Editing a minibinder against a Cardinium phosphoribosyltransferase domain-containing protein

A tryptophan offers its broad aromatic ring from a helix near the start of the target, a phosphoribosyltransferase domain-containing protein from Cardinium. Elsewhere, the site is rich in lysine and arginine. The binder is a 75-residue minibinder. Every structure and every verdict on binding here comes from prediction, not measurement.

Target sequence: MPIAYIYRIATNYVSGLWDLLFPPLCVGCERKLVQSEAFICTFCFSSFPETSYHRQPDNAMFYRVIEDVAIADAFALYWLRKKSLLERVLVAMKYKNQPNIGLFLGRYYATMLAQTSLIQTIEGIVPIPLHRRRLQERGYNQSGFFAQGLAEVLQIPCYSACVERIRYTPSQTKKSKEERKANLQGVFRVMHPELIQGKHLLLVDDIFTTGATLVSCAKEVLAEGAGPVSMATIAIVEA

Starting binder: QDELFDDDSGYELSPEDLLLAYKYHFKKALKQYLINAVAGIVVSPEEIEKSLEKAIKAFKDLIEYAKKNGLEDQL

This is the structural model for those sequences.
Amino acid sequence: MPIAYIYRIATNYVSGLWDLLFPPLCVGCERKLVQSEAFICTFCFSSFPETSYHRQPDNAMFYRVIEDVAIADAFALYWLRKKSLLERVLVAMKYKNQPNIGLFLGRYYATMLAQTSLIQTIEGIVPIPLHRRRLQERGYNQSGFFAQGLAEVLQIPCYSACVERIRYTPSQTKKSKEERKANLQGVFRVMHPELIQGKHLLLVDDIFTTGATLVSCAKEVLAEGAGPVSMATIAIVEA
Amino acid sequence: QDELFDDDSGYELSPEDLLLAYKYHFKKALKQYLINAVAGIVVSPEEIEKSLEKAIKAFKDLIEYAKKNGLEDQL
């Protein structure tokens, strides 16, 4: 125990000095946060461009997805633009060990969705899973935290372990839409089909680009006996 | 290759924002080295050296990424 005690003292001392040199900053603009701000200042948070797709059932995200799979609804919280402050938030959520950003955004979006009829029939929330290798590398599933935030406010069960990503796929960033669709075939498996039988599921992910990931997962849950499928993301890439 | 920050969404993050992640990983590695160094005699010399090598590699990765993308002025 003396070794562990000395190591803990050293950790506390270094961490204390470290925080003086590198105080908590806004993930968007890097301004020093006030006490009421957990990770983002009021200006950056208020500046993110909302899509309002949850009030527009015939939105572009919906029409893009129904080309490939039948769904009930599709909506996203924000527009994502290159070099935007929102992009910095997504980097922090994914790569700077700040998964509670996803939880915060899930709770926030849920307060807006609770005012709509869209969520009244949703019986389960399913986050798009990471492959186990990616999960070990990142340490958490950011879409899982977003799903948890939604579930807490909406009082809807979250089925975080229901679907698994059984095939590791390399980066999709430099692939065409058609290449992404082909690469994502057979990627997902329903591990607990008894939980989803006939249920209206909300599939959630962090970023919508082409929709290939959500489409692949939706096809899998539908094939395993799910009811209607709706989709939500934190962001959709603005064309 | 850039697999450290690879993402399955298909969205390519800007080099400026990925630089922030490289900075975070360097700072994390440096902090761990400093903890080991301050803990001193209760941490094996091999562990101290390993954490220093890790911090040096993270620094080199950060510098290399910044040069590759013309971002040295943001270091």

The binder begins with an acidic loop that runs past the target's Lys94, Arg134 and Arg165. Its first helix then crosses the target's Tyr95 and Trp18 and reaches Tyr7. Each candidate is made from the parent sequence, meaning the best design so far, and is compared with it.

1. The candidate combines G10L and Y11K in the binder's opening loop. Gly10 makes a backbone hydrogen bond to the target's Arg180, while Tyr11 sits among the target's Leu80, Lys82, Ile207 and Val237 and hydrogen-bonds to Glu87. It scores far below the parent sequence, and the model cannot place it reliably. A charge in a largely hydrophobic pocket and added bulk at the glycine are both plausible causes, which this pairing cannot separate.

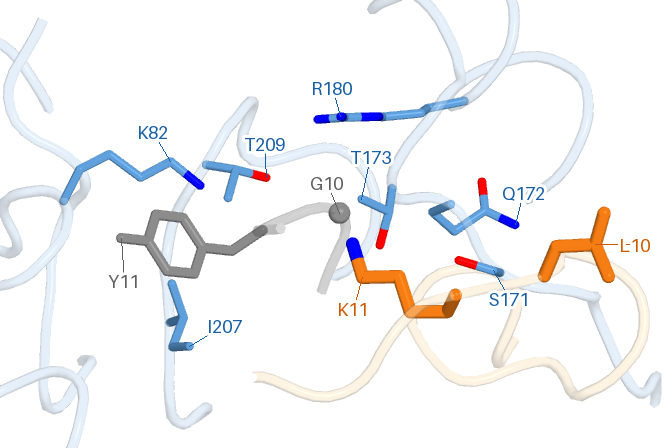
G10L and Y11K overlaid on the parent's pose, with old side chains gray, new ones orange, and target residues including Lys82, Arg180 and Ile207 blue. Here and below, any dashes link polar atoms that lie close in one sampled model; the text counts only contacts that most of the models share.

2. Y11S comes together with L20K. Tyr11 occupies the pocket by the target's Leu80 and Ile207, and Leu20, on the binder's helix, rests against the target's Arg88. By the model, this candidate is far less likely to bind. No dependable pose emerges. Serine probably leaves the pocket mostly empty, and lysine may be repelled by Arg88, so either edit could be responsible.

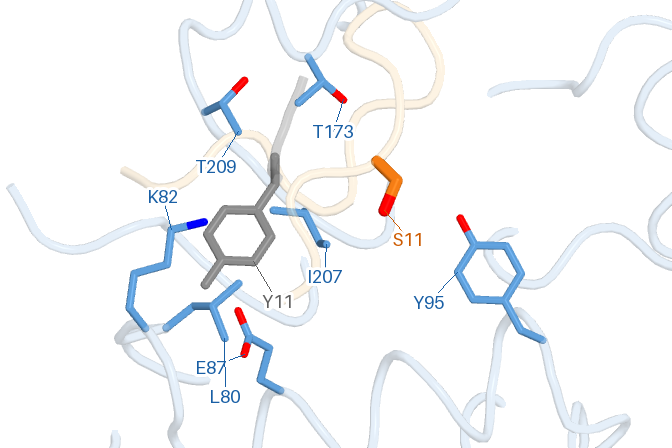
Y11S overlaid on the parent's pose, near the target's Leu80, Glu87 and Ile207.

3. D6N replaces a loop aspartate that forms a salt bridge and a backbone hydrogen bond with the target's Arg134 and also hydrogen-bonds to Ser171. The candidate scores about level with the parent sequence and is not kept. Asn6 retains a hydrogen bond to Ser171 and touches the target's Thr173, but lets go of Arg134. That salt bridge appears dispensable, although shifting contacts elsewhere may compensate.

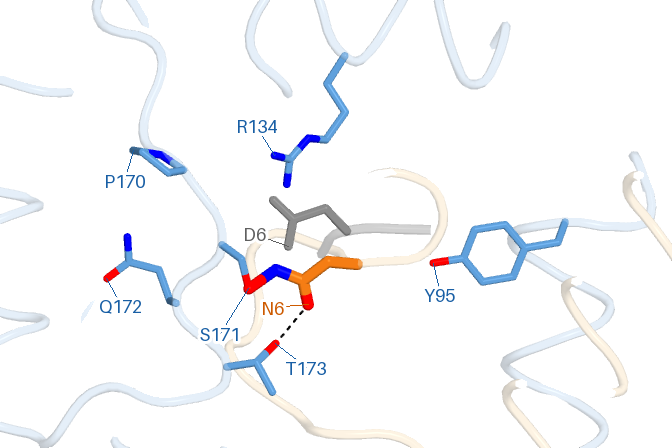
D6N beside the target's Arg134, Ser171 and Thr173.

4. A21L enlarges a helix alanine that only grazes the target's Val91, Tyr95 and Lys96. The modelled interface deteriorates, and the binder's placement becomes uncertain. Sparse contact need not mean spare room: the helix may lie too close to the target here to accommodate leucine.

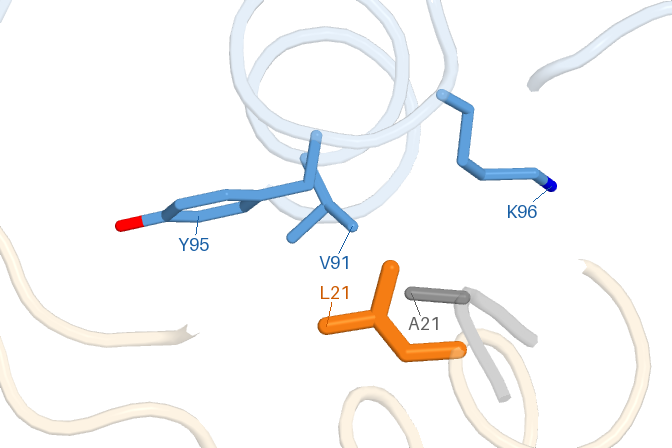
A21L with the target's Val91, Tyr95 and Lys96.

5. V42L alters the loop after the binder's first helix, where Val42 lies against the target's Ile3 and Ile6. The prediction hardly moves, and the parent sequence stays. Leu42 keeps the contact with Ile6 but not Ile3. This edge of the interface seems to accept either hydrophobic side chain.

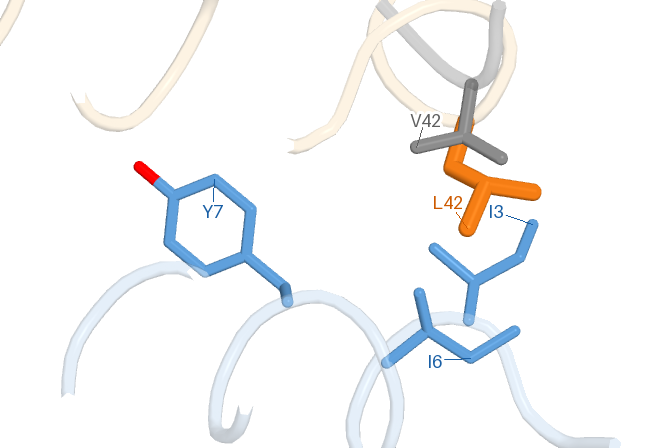
V42L near the target's Ile3, Ile6 and Tyr7.

6. S14V removes a hydroxyl, just before the binder's helix, that hydrogen-bonds to the target's Glu87. The model finds the candidate about as likely to bind as the parent sequence, so serine remains. Val14 leans on the target's Lys82 and Lys83 instead. Packing against the lysines' hydrocarbon stems may offset the lost bond.

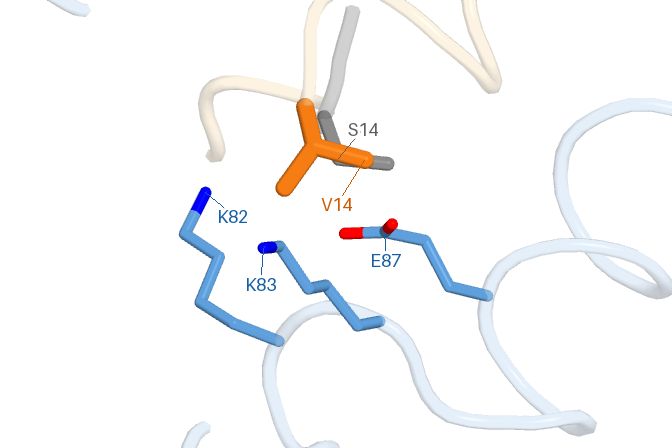
S14V beside the target's Lys82, Lys83 and Glu87.

7. K27M changes a helix lysine that lies against the target's Trp18 and Phe22. The modelled interface improves, and the edit is carried forward. Met27 touches the same rings, so the likely advantage is an uncharged side chain on an aromatic surface, where partly burying a charge is costly. Contacts also shift along the helix: the binder's Leu20 moves from the target's Arg88 to Val91, and the binder's Ala21 meets the target's Tyr95.

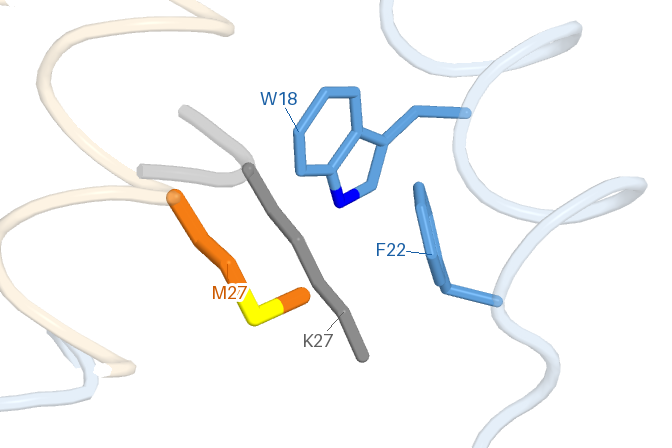
K27M against the target's Trp18 and Phe22.

8. D6N is now made in the parent sequence carrying Met27. Here Asp6 hydrogen-bonds to the target's Ser171 and, through its backbone, to Arg134. The result is essentially a tie, and the edit is left behind. Asn6 still touches Ser171 but hydrogen-bonds to the target's Tyr168, again suggesting that this position does not need a negative charge.

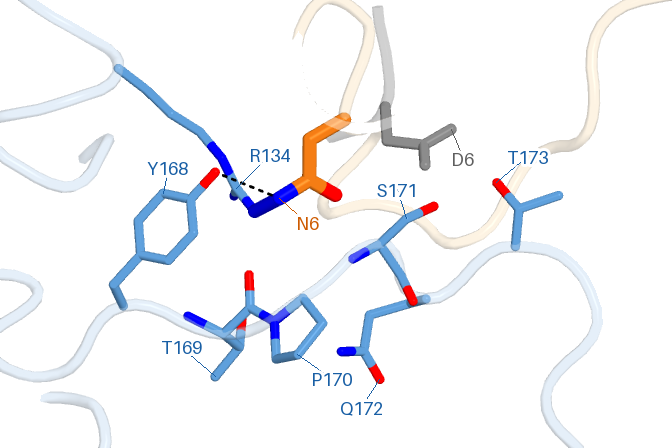
D6N among the target's Arg134, Tyr168 and Ser171.

9. L4M and D6L arrive together in the opening loop. Leu4 only brushes the target's Tyr95 and Arg134, while Asp6 has its hydrogen bonds to Ser171 and Arg134. This candidate scores above the parent sequence and replaces it. Met4 and Leu6 both make backbone hydrogen bonds to Arg134, and Leu6 rests on Ser171, although the binder's Gly10 loses its bond to the target's Arg180. The loop may settle more favorably around Arg134, but neither edit can take the credit alone.

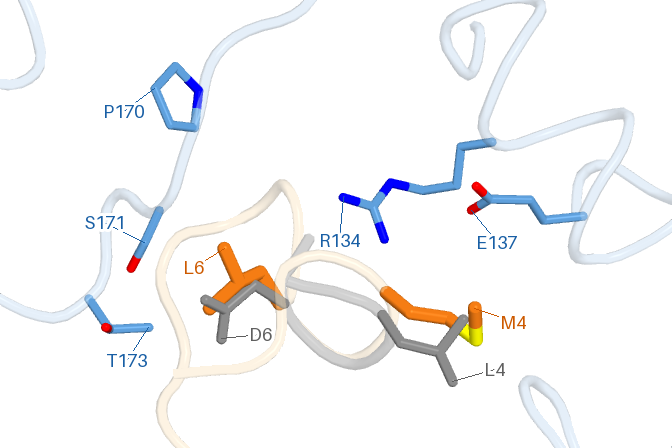
L4M and D6L near the target's Arg134, Glu137 and Ser171.

10. N36F puts an aromatic ring in place of a helix asparagine that hydrogen-bonds to the target's Tyr7. Binding becomes less likely, by the model. Phe36 does lie against Tyr7, but the hydrogen bond is gone and the binder's Val43 loses contact with that tyrosine. The new packing probably fails to repay what it displaces.

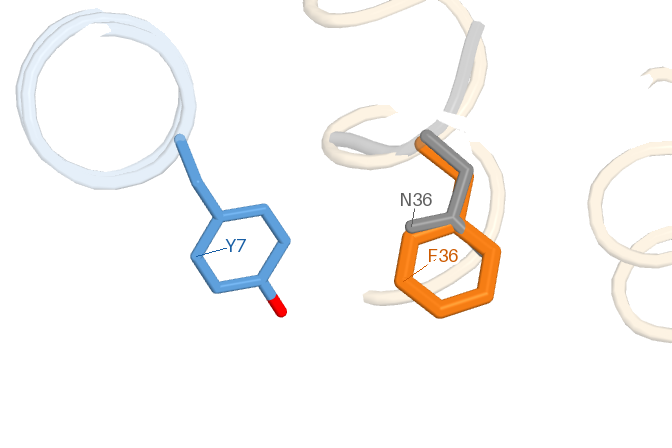
N36F next to the target's Tyr7.

11. D17G removes a side chain early in the binder's helix. Asp17 touches the target's Glu87 and Arg88, with its carboxylate close to that of Glu87. The modelled interface improves, and Gly17 joins the parent sequence. Glycine itself makes little contact, but the binder's Ser14 and Glu16 gain packing on the target's Lys82 and Lys83 respectively, and the binder's Glu3 hydrogen-bonds to the target's Tyr168. Relief of repulsion between like charges is a likely reason.

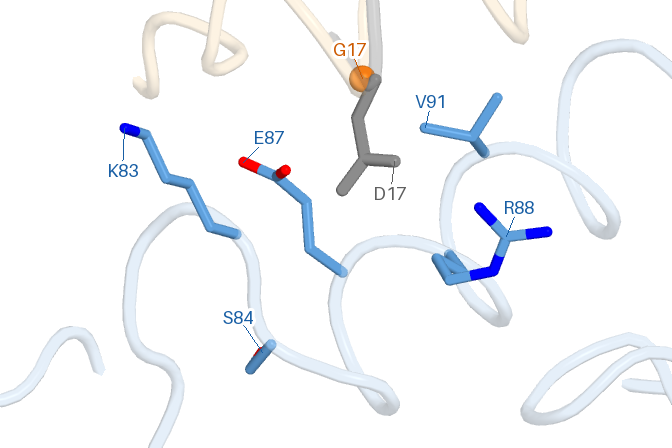
D17G near the target's Lys83, Glu87 and Arg88.

12. A39V adds branching late in the helix, where Ala39 sits against the target's Tyr7. The candidate scores far below the parent sequence. Val39 touches both Tyr7 and the target's Ala10, yet distant contacts disappear, including binder Phe5 packing with target Tyr95 and the backbone bond from binder Leu6 to target Arg134. The extra bulk may shift the helix and disturb the rest of the interface.

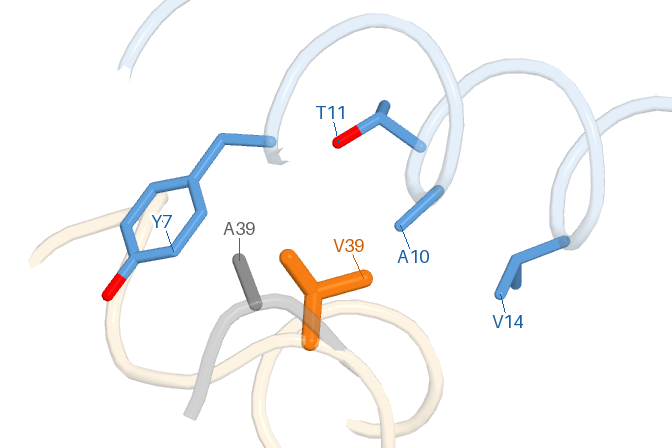
A39V among the target's Tyr7, Ala10, Thr11 and Val14.

13. L20F exchanges a helix leucine, now touching both the target's Arg88 and Val91, for phenylalanine. The model rates it much less likely to bind and finds no trustworthy arrangement of the two proteins. There are no reliable new contacts to explain this, though a rigid ring may not fit where leucine does.

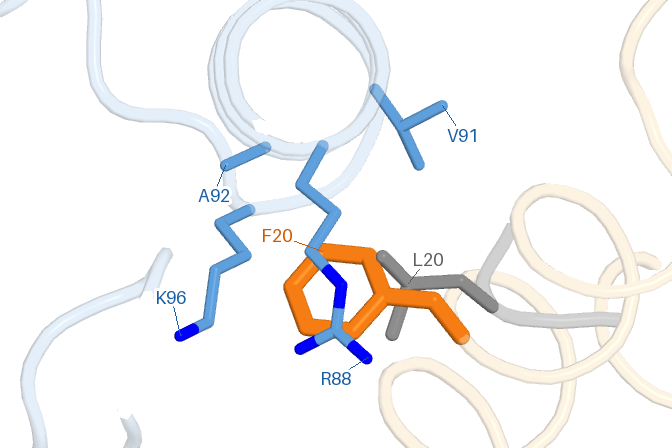
L20F with the target's Arg88, Val91, Ala92 and Lys96.

14. G10Y gives a large side chain to the loop glycine, which lightly skirts the target's Gln172, Thr173, Arg180 and Thr209. The modelled interface deteriorates sharply, leaving the pose unresolved. The loop may need glycine's small size or its unusual backbone angles, a reading that also fits the earlier candidate containing G10L.

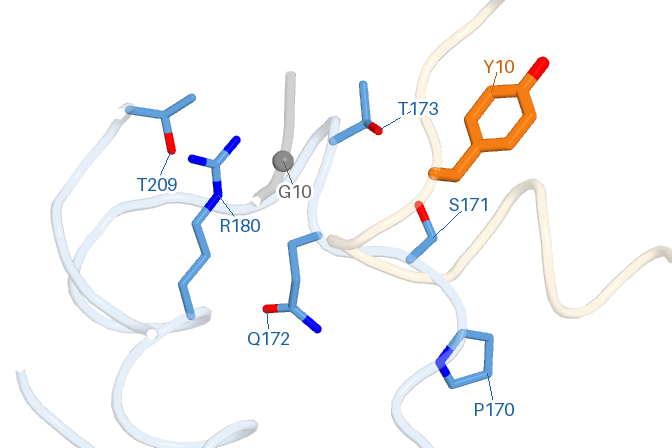
G10Y overlaid on the parent's pose, near the target's Gln172, Thr173, Arg180 and Thr209.

15. M27Q places a polar amide where the binder's methionine meets the target's Trp18 and Phe22. The two designs score about the same, and Met27 is retained. Gln27 stays on Trp18 but no longer packs against Phe22. Since glutamine serves about as well, the earlier gain probably owes more to removing lysine's charge than to methionine in particular.

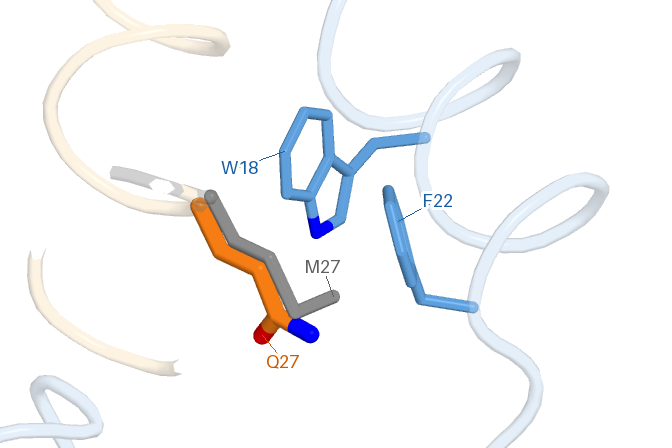
M27Q beside the target's Trp18 and Phe22.

16. Y11M is a single edit to the loop tyrosine, which contacts the target's Leu80, Lys82, Ile207 and Val237 and hydrogen-bonds to Glu87. It scores far below the parent sequence. Met11 keeps Leu80 and Ile207 and adds a backbone hydrogen bond to the target's Thr173, but loses the other pocket contacts. The binder's Glu12 also loses its backbone bond to Lys82. Hydrophobicity alone seems insufficient, and the pocket probably favors tyrosine's ring, its hydroxyl, or both.

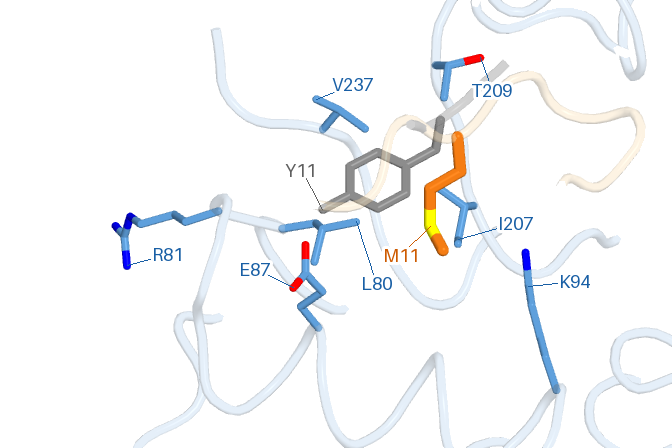
Y11M among the target's Leu80, Glu87, Ile207 and Val237.

The best design overall is candidate 11, which carries L4M, D6L, D17G and K27M. It scores far above the starting binder, and its interface is predicted with confidence.

Final binder: QDEMFLDDSGYELSPEGLLLAYKYHFMKALKQYLINAVAGIVVSPEEIEKSLEKAIKAFKDLIEYAKKNGLEDQL

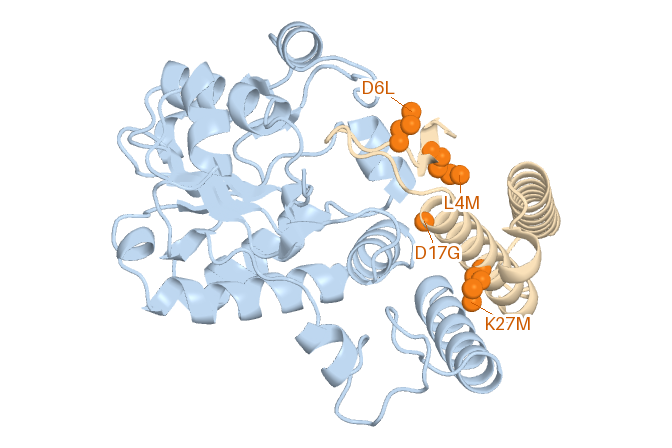
The final complex, with the target pale blue, the binder pale orange, and the side chains changed by L4M, D6L, D17G and K27M as orange spheres.

The predictions favor a binder whose opening loop seats Tyr11 among the target's Leu80, Lys82, Ile207 and Val237, with a hydrogen bond to Glu87 and a glycine just before it in the chain. Acidic residues suit places where they meet positive charges: binder Glu3, Asp7 and Glu16 pair with target Arg133, Lys94 and Lys83 respectively, and binder Asp8 with target Arg134 and Arg165, though no edit tests these pairs directly. Binder position 6 needs no charge, and leucine there is favored together with Met4. At position 17, beside the target's Glu87, glycine is preferred to aspartate.

Along the binder's helix, the predictions favor leucine at 20, small alanines at 21 and 39, an uncharged methionine or glutamine at 27 against the target's Trp18, and a hydrogen-bonding asparagine at 36 facing the target's Tyr7. The binder's unedited Leu30, Leu34, Ile35 and Val38 supply further hydrophobic packing on that target helix, while positions 14 and 42 tolerate the alternatives tried. By the model, the things to avoid are replacing Tyr11, placing a positive charge on the aromatic patch, trading Asn36 for phenylalanine, and adding bulk at binder positions 10, 20, 21 or 39.